# Mutating a minibinder against a cyanobacterial TonB

The site on the energy transducer TonB from Cyanophyceae posed a mixed chemical problem. Its strands and loops placed backbone hydrogen-bonding groups and charged side chains among hydrophobic ones, so a binder had to cover nonpolar surface without leaving polar groups buried and unpaired.

Target sequence, possibly a single domain: MGDRPIEDRNINDNPSQLISASSETIPRDLAPADLEPGTRLDVRLIIETDGRANVVLVLKQPGDQPLGPNYEQFAQRIINNWQFAPASNDGFGPVVSNHAVDLRIESP

Starting minibinder, 70 residues: SFYIRLNDQSGFKDKGYSDEQIKKVLIEAAKRSKEYYKKNYEALRRELKNAGFSDEQVEEIVEEVKKELQ

All structures and effects on binding described here came from computation rather than experiment. At each step, a script mutated the best design so far.

## N7Q and Y17W

Binder Asn7 shared a backbone hydrogen bond with target Asp102. Binder Tyr17 hydrogen-bonded to target Asp42 and Arg44 and lay against Leu59 and Pro62. Replacing them with glutamine and tryptophan was predicted to weaken binding. Gln7 kept the backbone bond, but Trp17 made neither of the tyrosine's hydrogen bonds, and binder Gly11 and Gly16 lost theirs too. The larger ring may have unsettled this loop, although its effect was not isolated.

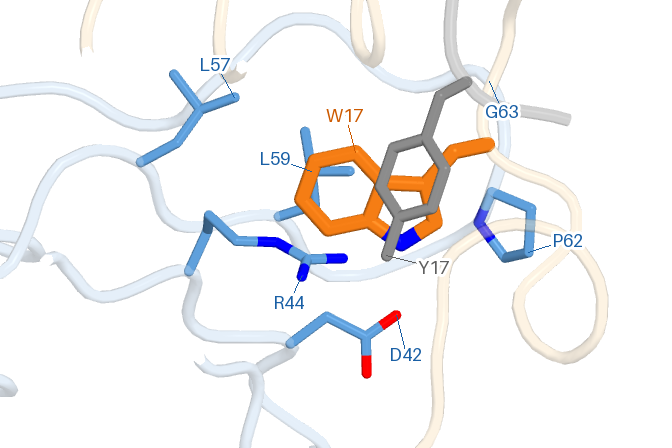
Y17W is shown near target Asp42, Arg44 and Leu59, with the old side chain gray, the new one orange and target residues blue. Each close-up shows one of several predicted models, with close polar atoms joined by dashes; the text follows the consensus of the predictions, so the two can differ.

## F2A and G11V

Binder Phe2 rested against target Arg28, Ala31, Leu35, Pro37 and Ile105 and paired with the Ile26 backbone, while the backbone of binder Gly11 bonded to target Arg44. The mutations were predicted to be neutral together and were not kept. Ala2 gave up the phenylalanine's contacts and took over binder Tyr3's backbone bond to target Glu106, and Val11 only grazed Arg44. The contacts did not explain why these losses cost so little.

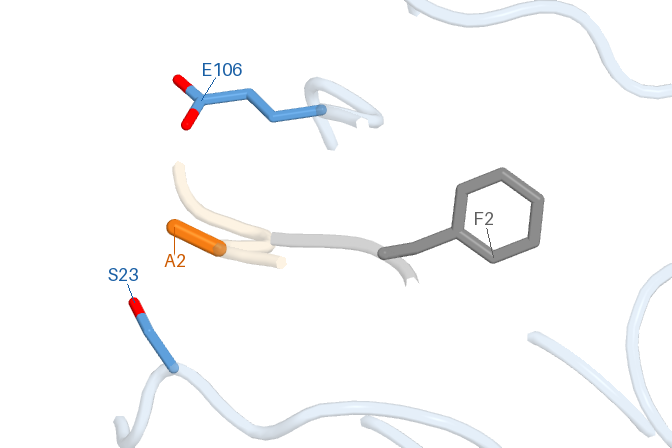
F2A is shown near target Ser23 and Glu106, with the old binder laid onto the new pose.

## A43S and E47Q

In the binder's third helix, Ala43 lightly touched target Ile11 and Glu47 leaned against it. Serine and glutamine at these positions gave a predicted loss. Both contacts persisted, leaving no clear local explanation. Elsewhere, binder Arg5 came close to target Arg104, a possible source of repulsion.

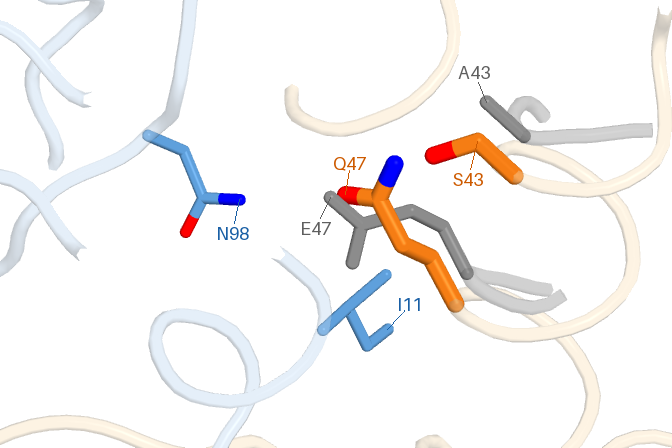
E47Q and A43S are shown with target Ile11 and Asn98.

## Q21N and V25A

In the binder's first helix, Gln21 lay against target Leu57 and Leu59 and hydrogen-bonded to the backbone of Gly63 and Asp64. Binder Val25 touched target Arg44, Leu57 and Asn98. Shortening both was predicted to weaken binding greatly. No reliable pose emerged, so a loss of reach or packing remained conjecture.

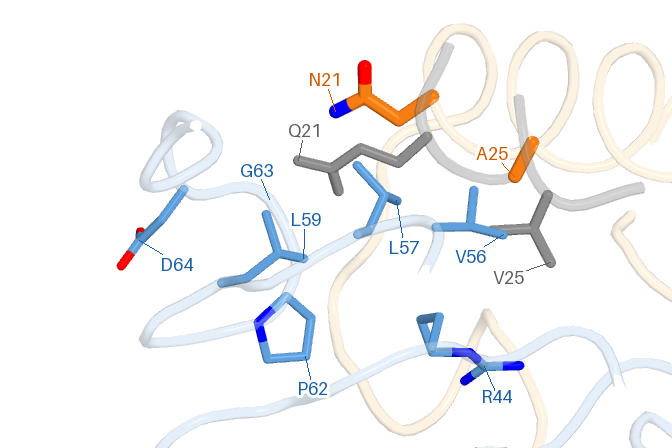
Q21N and V25A are laid onto the earlier design's pose, near target Arg44, Leu57, Gly63 and Asp64.

## Y3H and Q21E

Tyr3, on the binder's strand, touched target Ser23 and paired with the Glu106 backbone, while binder Gln21 bonded to target Gly63 and Asp64. This step was predicted to be strongly deleterious. The variant could not be placed with confidence. Charged glutamate cannot donate hydrogen bonds as glutamine does, which may have mattered, but His3 could also have contributed.

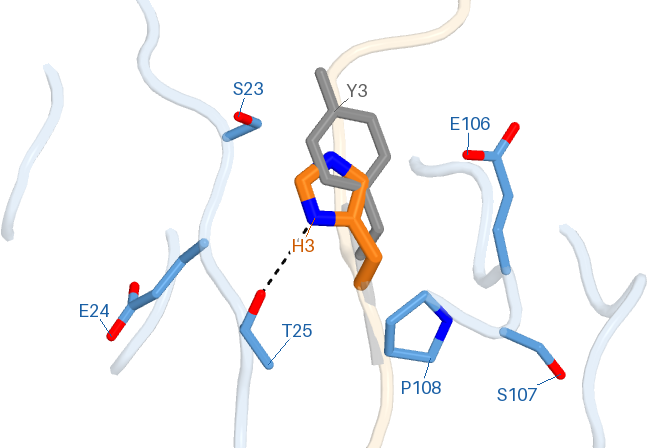
Y3H is shown beside target Ser23, Thr25 and Glu106.

## I4L and Q21W

Binder Ile4 pointed from the strand toward target Ile78 and Leu103, and binder Gln21 reached the target loop at Gly63. Leucine and tryptophan in their place produced a large predicted loss, again without a dependable pose. All three replacements of Gln21 had fared alike, suggesting that its length and amide suited that loop, though each came with a second mutation.

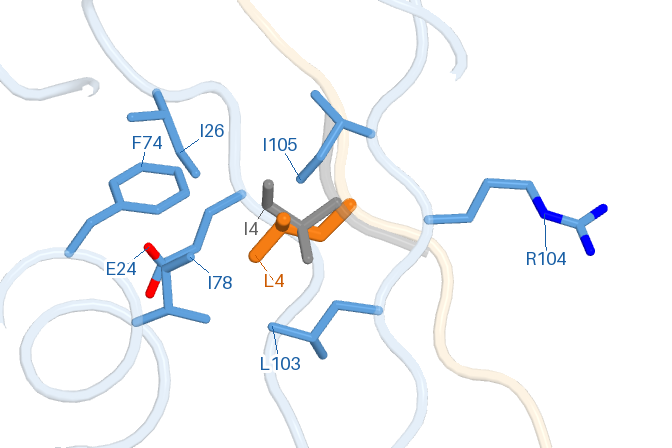
I4L is shown among target Phe74, Ile78 and Leu103.

## D8I and Q9H

On the binder's strand, Asp8 hydrogen-bonded to target His99, and Gln9 bonded to target Asp42 and the Ala100 backbone. The mutations were predicted to strengthen binding, and both were carried forward. Ile8 settled against target Leu18 and Val101, His9 preserved the glutamine's bonds, and binder Arg5 gained a salt bridge to target Glu106. Exchanging a charge for a hydrocarbon beside nonpolar residues was a plausible reason, but the two mutations were not separated.

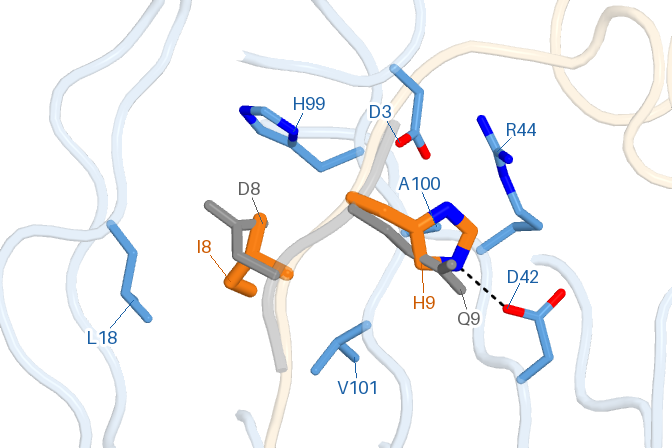
Q9H and D8I are shown with target Leu18, Asp42, His99, Ala100 and Val101.

## L6W and A29I

Leu6 on the binder's strand touched target Trp82, and Ala29 on its first helix touched target Ile46. Enlarging both was predicted to be beneficial, and this variant became the best design so far. Trp6 spanned target Leu18, Ala21 and Trp82, while Ile29 lay along target Val96, Ser97 and Asn98. Binder Ser33 gained a hydrogen bond to the Val96 backbone, and binder Tyr36 reached target Asn89. Either larger side chain, or both, may have covered surface left open before.

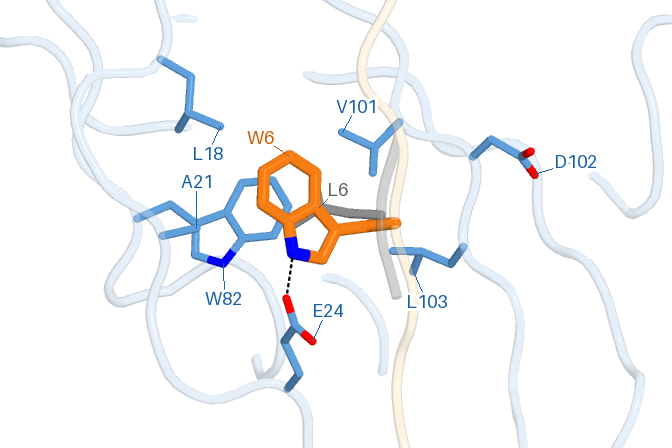
L6W is shown beside target Leu18, Ala21 and Trp82.

## R46H and N50L

By this point, Arg46 in the binder's third helix had no consistent target partner, and binder Asn50 only brushed target Ile11. Mutating them was predicted to be deleterious. Neither His46 nor Leu50 held a stable contact with the target, so the interface offered no clear reason.

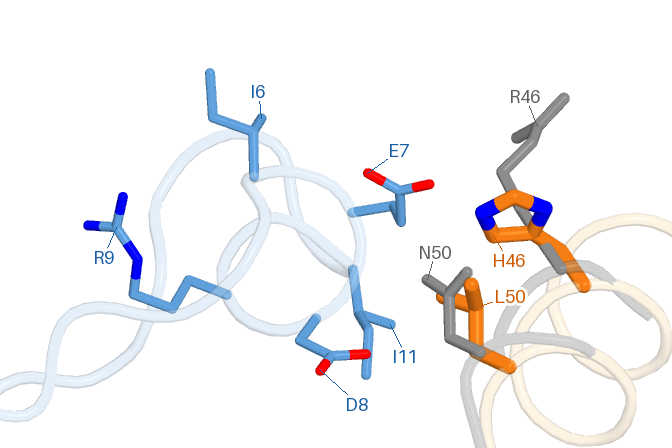
N50L and R46H are shown near target Glu7, Arg9 and Ile11.

## F12R and R32K

Phe12, in a binder loop, lay against target Arg44. Binder Arg32 formed a salt bridge with target Glu48 and touched Val96. The result was a large predicted loss. Lys32 retained the salt bridge, whereas Arg12 turned to target Ile6 and Glu7, and binder Tyr17 lost its hydrogen bond to Arg44. A new positive charge beside Arg44 may have disrupted this region, though a cost from Lys32 was not excluded.

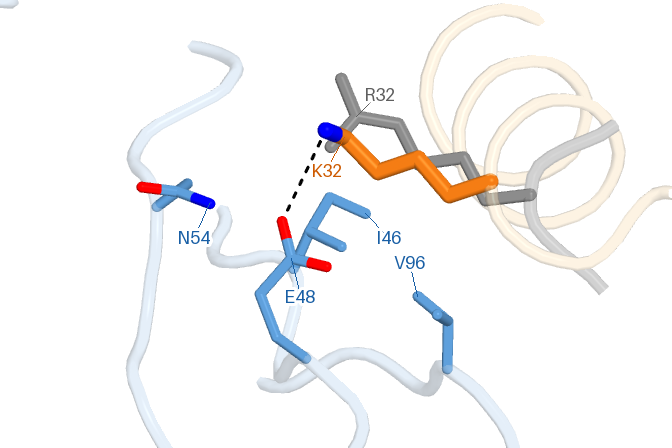
R32K is shown with target Ile46, Glu48 and Val96.

## I29N and E47Y

Binder Ile29 covered target Val96, Ser97 and Asn98, and binder Glu47 touched target Ile11. Asparagine and tyrosine here were predicted to weaken binding sharply. Asn29 hydrogen-bonded to Asn98 and the Val96 backbone, while Tyr47 stayed on Ile11. The new bonds may not have repaid the cost of stripping water from an amide, although position 47 could have shared responsibility.

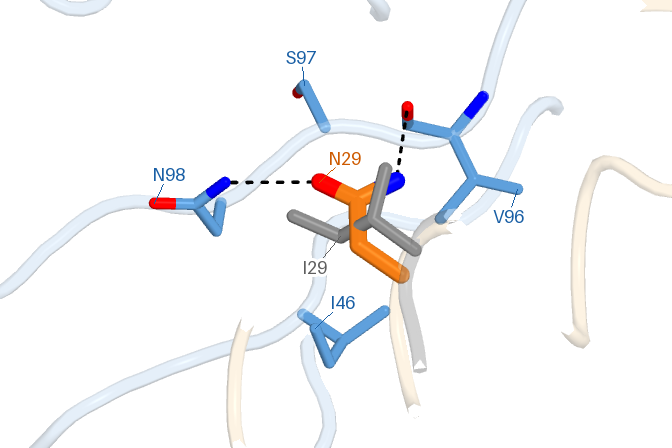
I29N is shown with target Ile46, Val96, Ser97 and Asn98.

## F2Y and R5E

Binder Phe2 occupied the patch around target Leu35 and Pro37. Binder Arg5 formed a salt bridge with target Glu106 but also sat near the like-charged Arg104. This pair of mutations led to a predicted loss. Tyr2 kept most ring contacts but left Pro37, and Glu5 retained only the backbone bond to Arg104. Losing the salt bridge may have outweighed any relief from repulsion, and the added hydroxyl may have suited the largely nonpolar patch poorly.

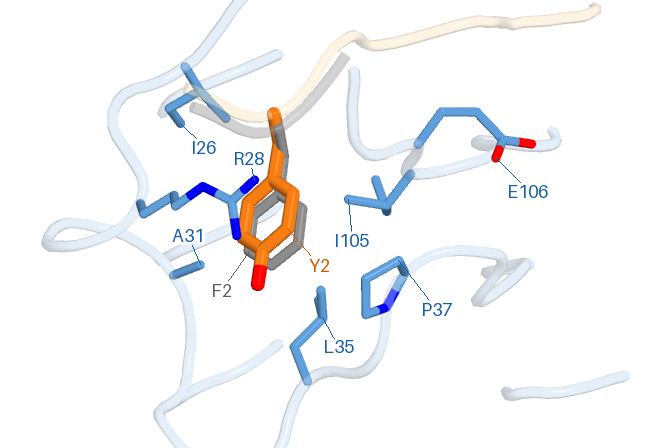
F2Y is shown among target Arg28, Ala31, Leu35, Pro37 and Ile105.

## Y3F and G11A

Binder Tyr3 touched target Glu24, Thr25 and Glu106 and paired with the Glu106 backbone, while binder Gly11 bonded to target Arg44. Removing the hydroxyl and adding a methyl group was predicted to be highly deleterious. The binder shifted, leaving Phe3 in marginal contact with target Asn89 and separating binder Phe2 from target Ile26, Arg28 and Ala31. Ala11 kept its backbone bond. Tyrosine may have suited its polar neighbors better, but the contacts did not reveal what caused the shift.

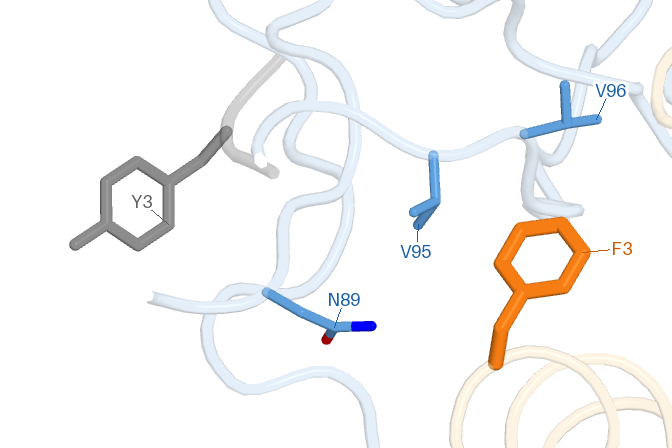
Y3F is shown near target Asn89, Val95 and Val96, with the old binder laid onto the new pose.

## I4V and H9G

Binder Ile4 touched target Glu24, Ile26 and Ile78, and binder His9 lay against target Ala100. Trimming both was predicted to weaken binding. Their backbone bonds to Glu24 and Ala100 survived, Val4 met target Ile78, Leu103 and Ile105, and Gly9 added a bond to target His99. Glycine's flexibility may have destabilized the strand, or valine may have filled the space less well.

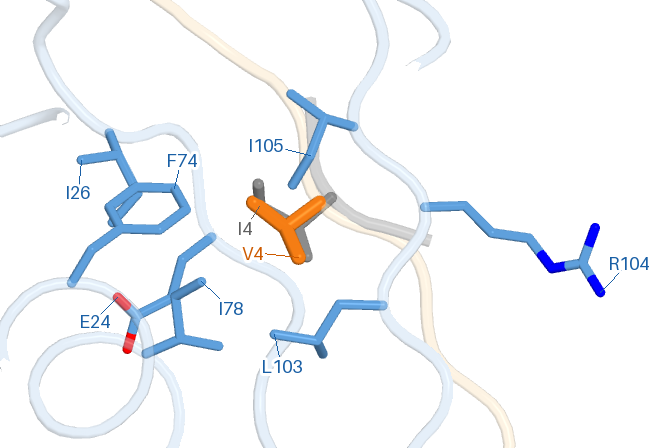
I4V is shown among target Ile26, Ile78, Leu103 and Ile105.

## F2S and I4K

Binder Phe2 and Ile4 covered a mostly hydrophobic area that included target Ile26, Leu35, Ile78 and Ile105. Substituting serine and lysine brought a large predicted loss. Neither new residue kept a lasting contact, the pose moved, and the strand lost backbone bonds to target Arg104 and Glu106. Since removing the Phe2 ring had once been tolerated, a charge at position 4 was the likelier cause, though it was not tested alone.

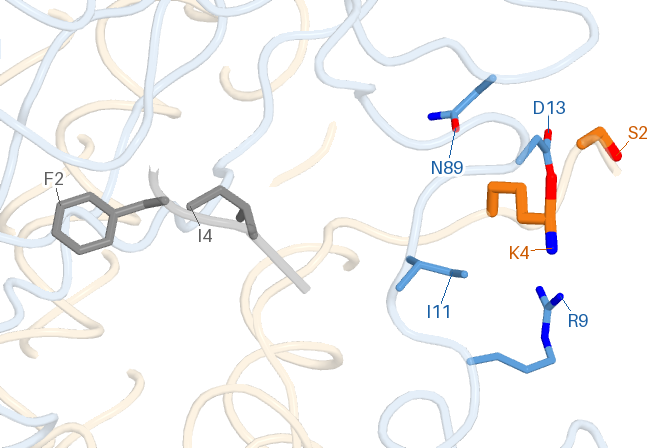
I4K and F2S are shown near target Arg9, Ile11 and Asp13, with the old binder laid onto the new pose.

## F2A and Y36K

Binder Phe2 sat on the patch around target Leu35. Tyr36, in the binder's second helix, hydrogen-bonded to target Asn89 and touched Phe92 and Val95. The step was predicted to weaken binding severely. In an altered pose, Ala2 met Phe92, Lys36 scarcely reached target Thr49 and Phe92, and backbone bonds to target Glu24 and Glu106 disappeared. The earlier neutral result with F2A cast suspicion on Y36K, but that result involved a different design and partner mutation.

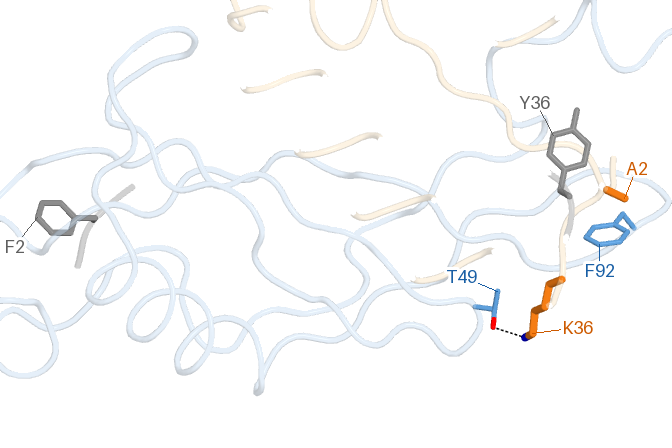
F2A and Y36K are shown near target Thr49 and Phe92, with the old binder laid onto the new pose.

## R5Y and I29F

Binder Arg5 engaged target Glu106 and the Arg104 backbone, and binder Ile29 lay along target Val96 to Asn98. Aromatic residues at both positions were predicted to be strongly deleterious. The binder moved, Tyr5 found no regular partner, and Phe29 touched target Ile46, Val96 and Ser97 but not Asn98. Both replacements of Arg5 had removed its salt bridge, a possible common cause, and phenylalanine may also have been too bulky.

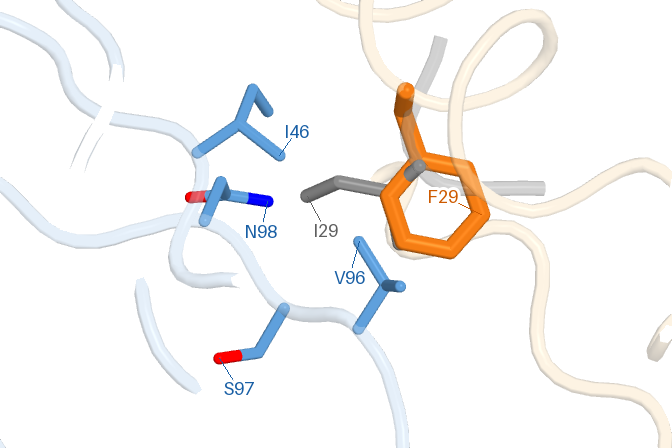
I29F is shown with target Ile46, Val96, Ser97 and Asn98.

## I8W and K39A

Binder Ile8 nestled among target Leu18, Phe84, His99 and Val101, while Lys39 in the binder's second helix made no persistent target contact. A large predicted loss followed their mutation. Trp8 kept those neighbors and added target Leu45 and Ala100, and Ala39 remained without a partner. The contacts alone did not explain the result. Tryptophan may have crowded the pocket, or losing the lysine may have affected the binder itself.

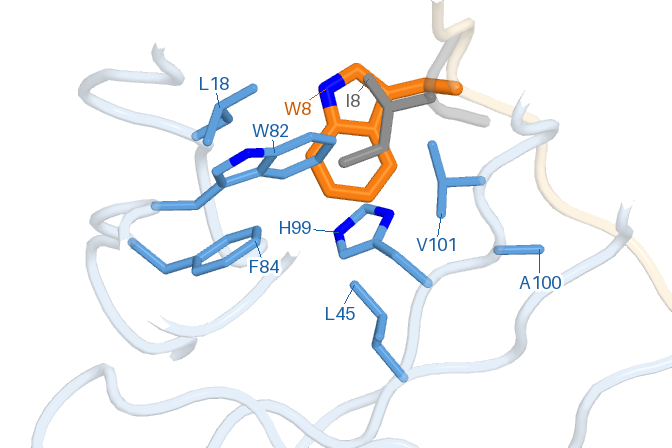
I8W is shown among target Leu18, Leu45, Phe84, His99 and Val101.

## The design carrying L6W, D8I, Q9H and A29I

The best design overall combined these four mutations, with a large predicted gain over the start and a confidently modelled interface.

Final sequence: SFYIRWNIHSGFKDKGYSDEQIKKVLIEIAKRSKEYYKKNYEALRRELKNAGFSDEQVEEIVEEVKKELQ

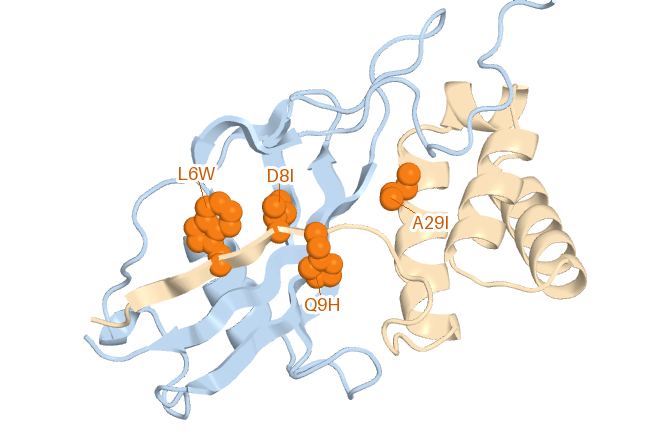
The final complex is shown with the target pale blue, the binder pale orange and the side chains that differ from the start as orange spheres.

The predictions favored a binder whose residues 2 to 9 paired with the target backbone from Ala100 to Glu106 and at Glu24 and Ile26. Along this stretch, they favored hydrophobic Ile4, Trp6 and Ile8 on the binder facing nonpolar target residues, with binder Tyr3 among polar neighbors and Arg5 beside target Glu106. Binder Phe2 covered a hydrophobic patch, although the evidence that it was needed was mixed.

Beyond the strand, the favored binder placed aromatic Phe12 and hydrogen-bonding Tyr17 at target Arg44, and the amide of Gln21 at target Gly63 and Asp64. It also set a medium-sized aliphatic residue at position 29 against target Val96, a positive charge at position 32 by target Glu48, and Tyr36 at target Asn89 and Phe92.

The predictions disfavored variants with a charge at binder position 4, 12 or 36, tryptophan at 8 or 17, glycine at 9, asparagine or phenylalanine at 29, or any tested replacement of Tyr3, Arg5, Gln21 or Glu47. Because every mutation came in a pair, these preferences for single positions remained inferences.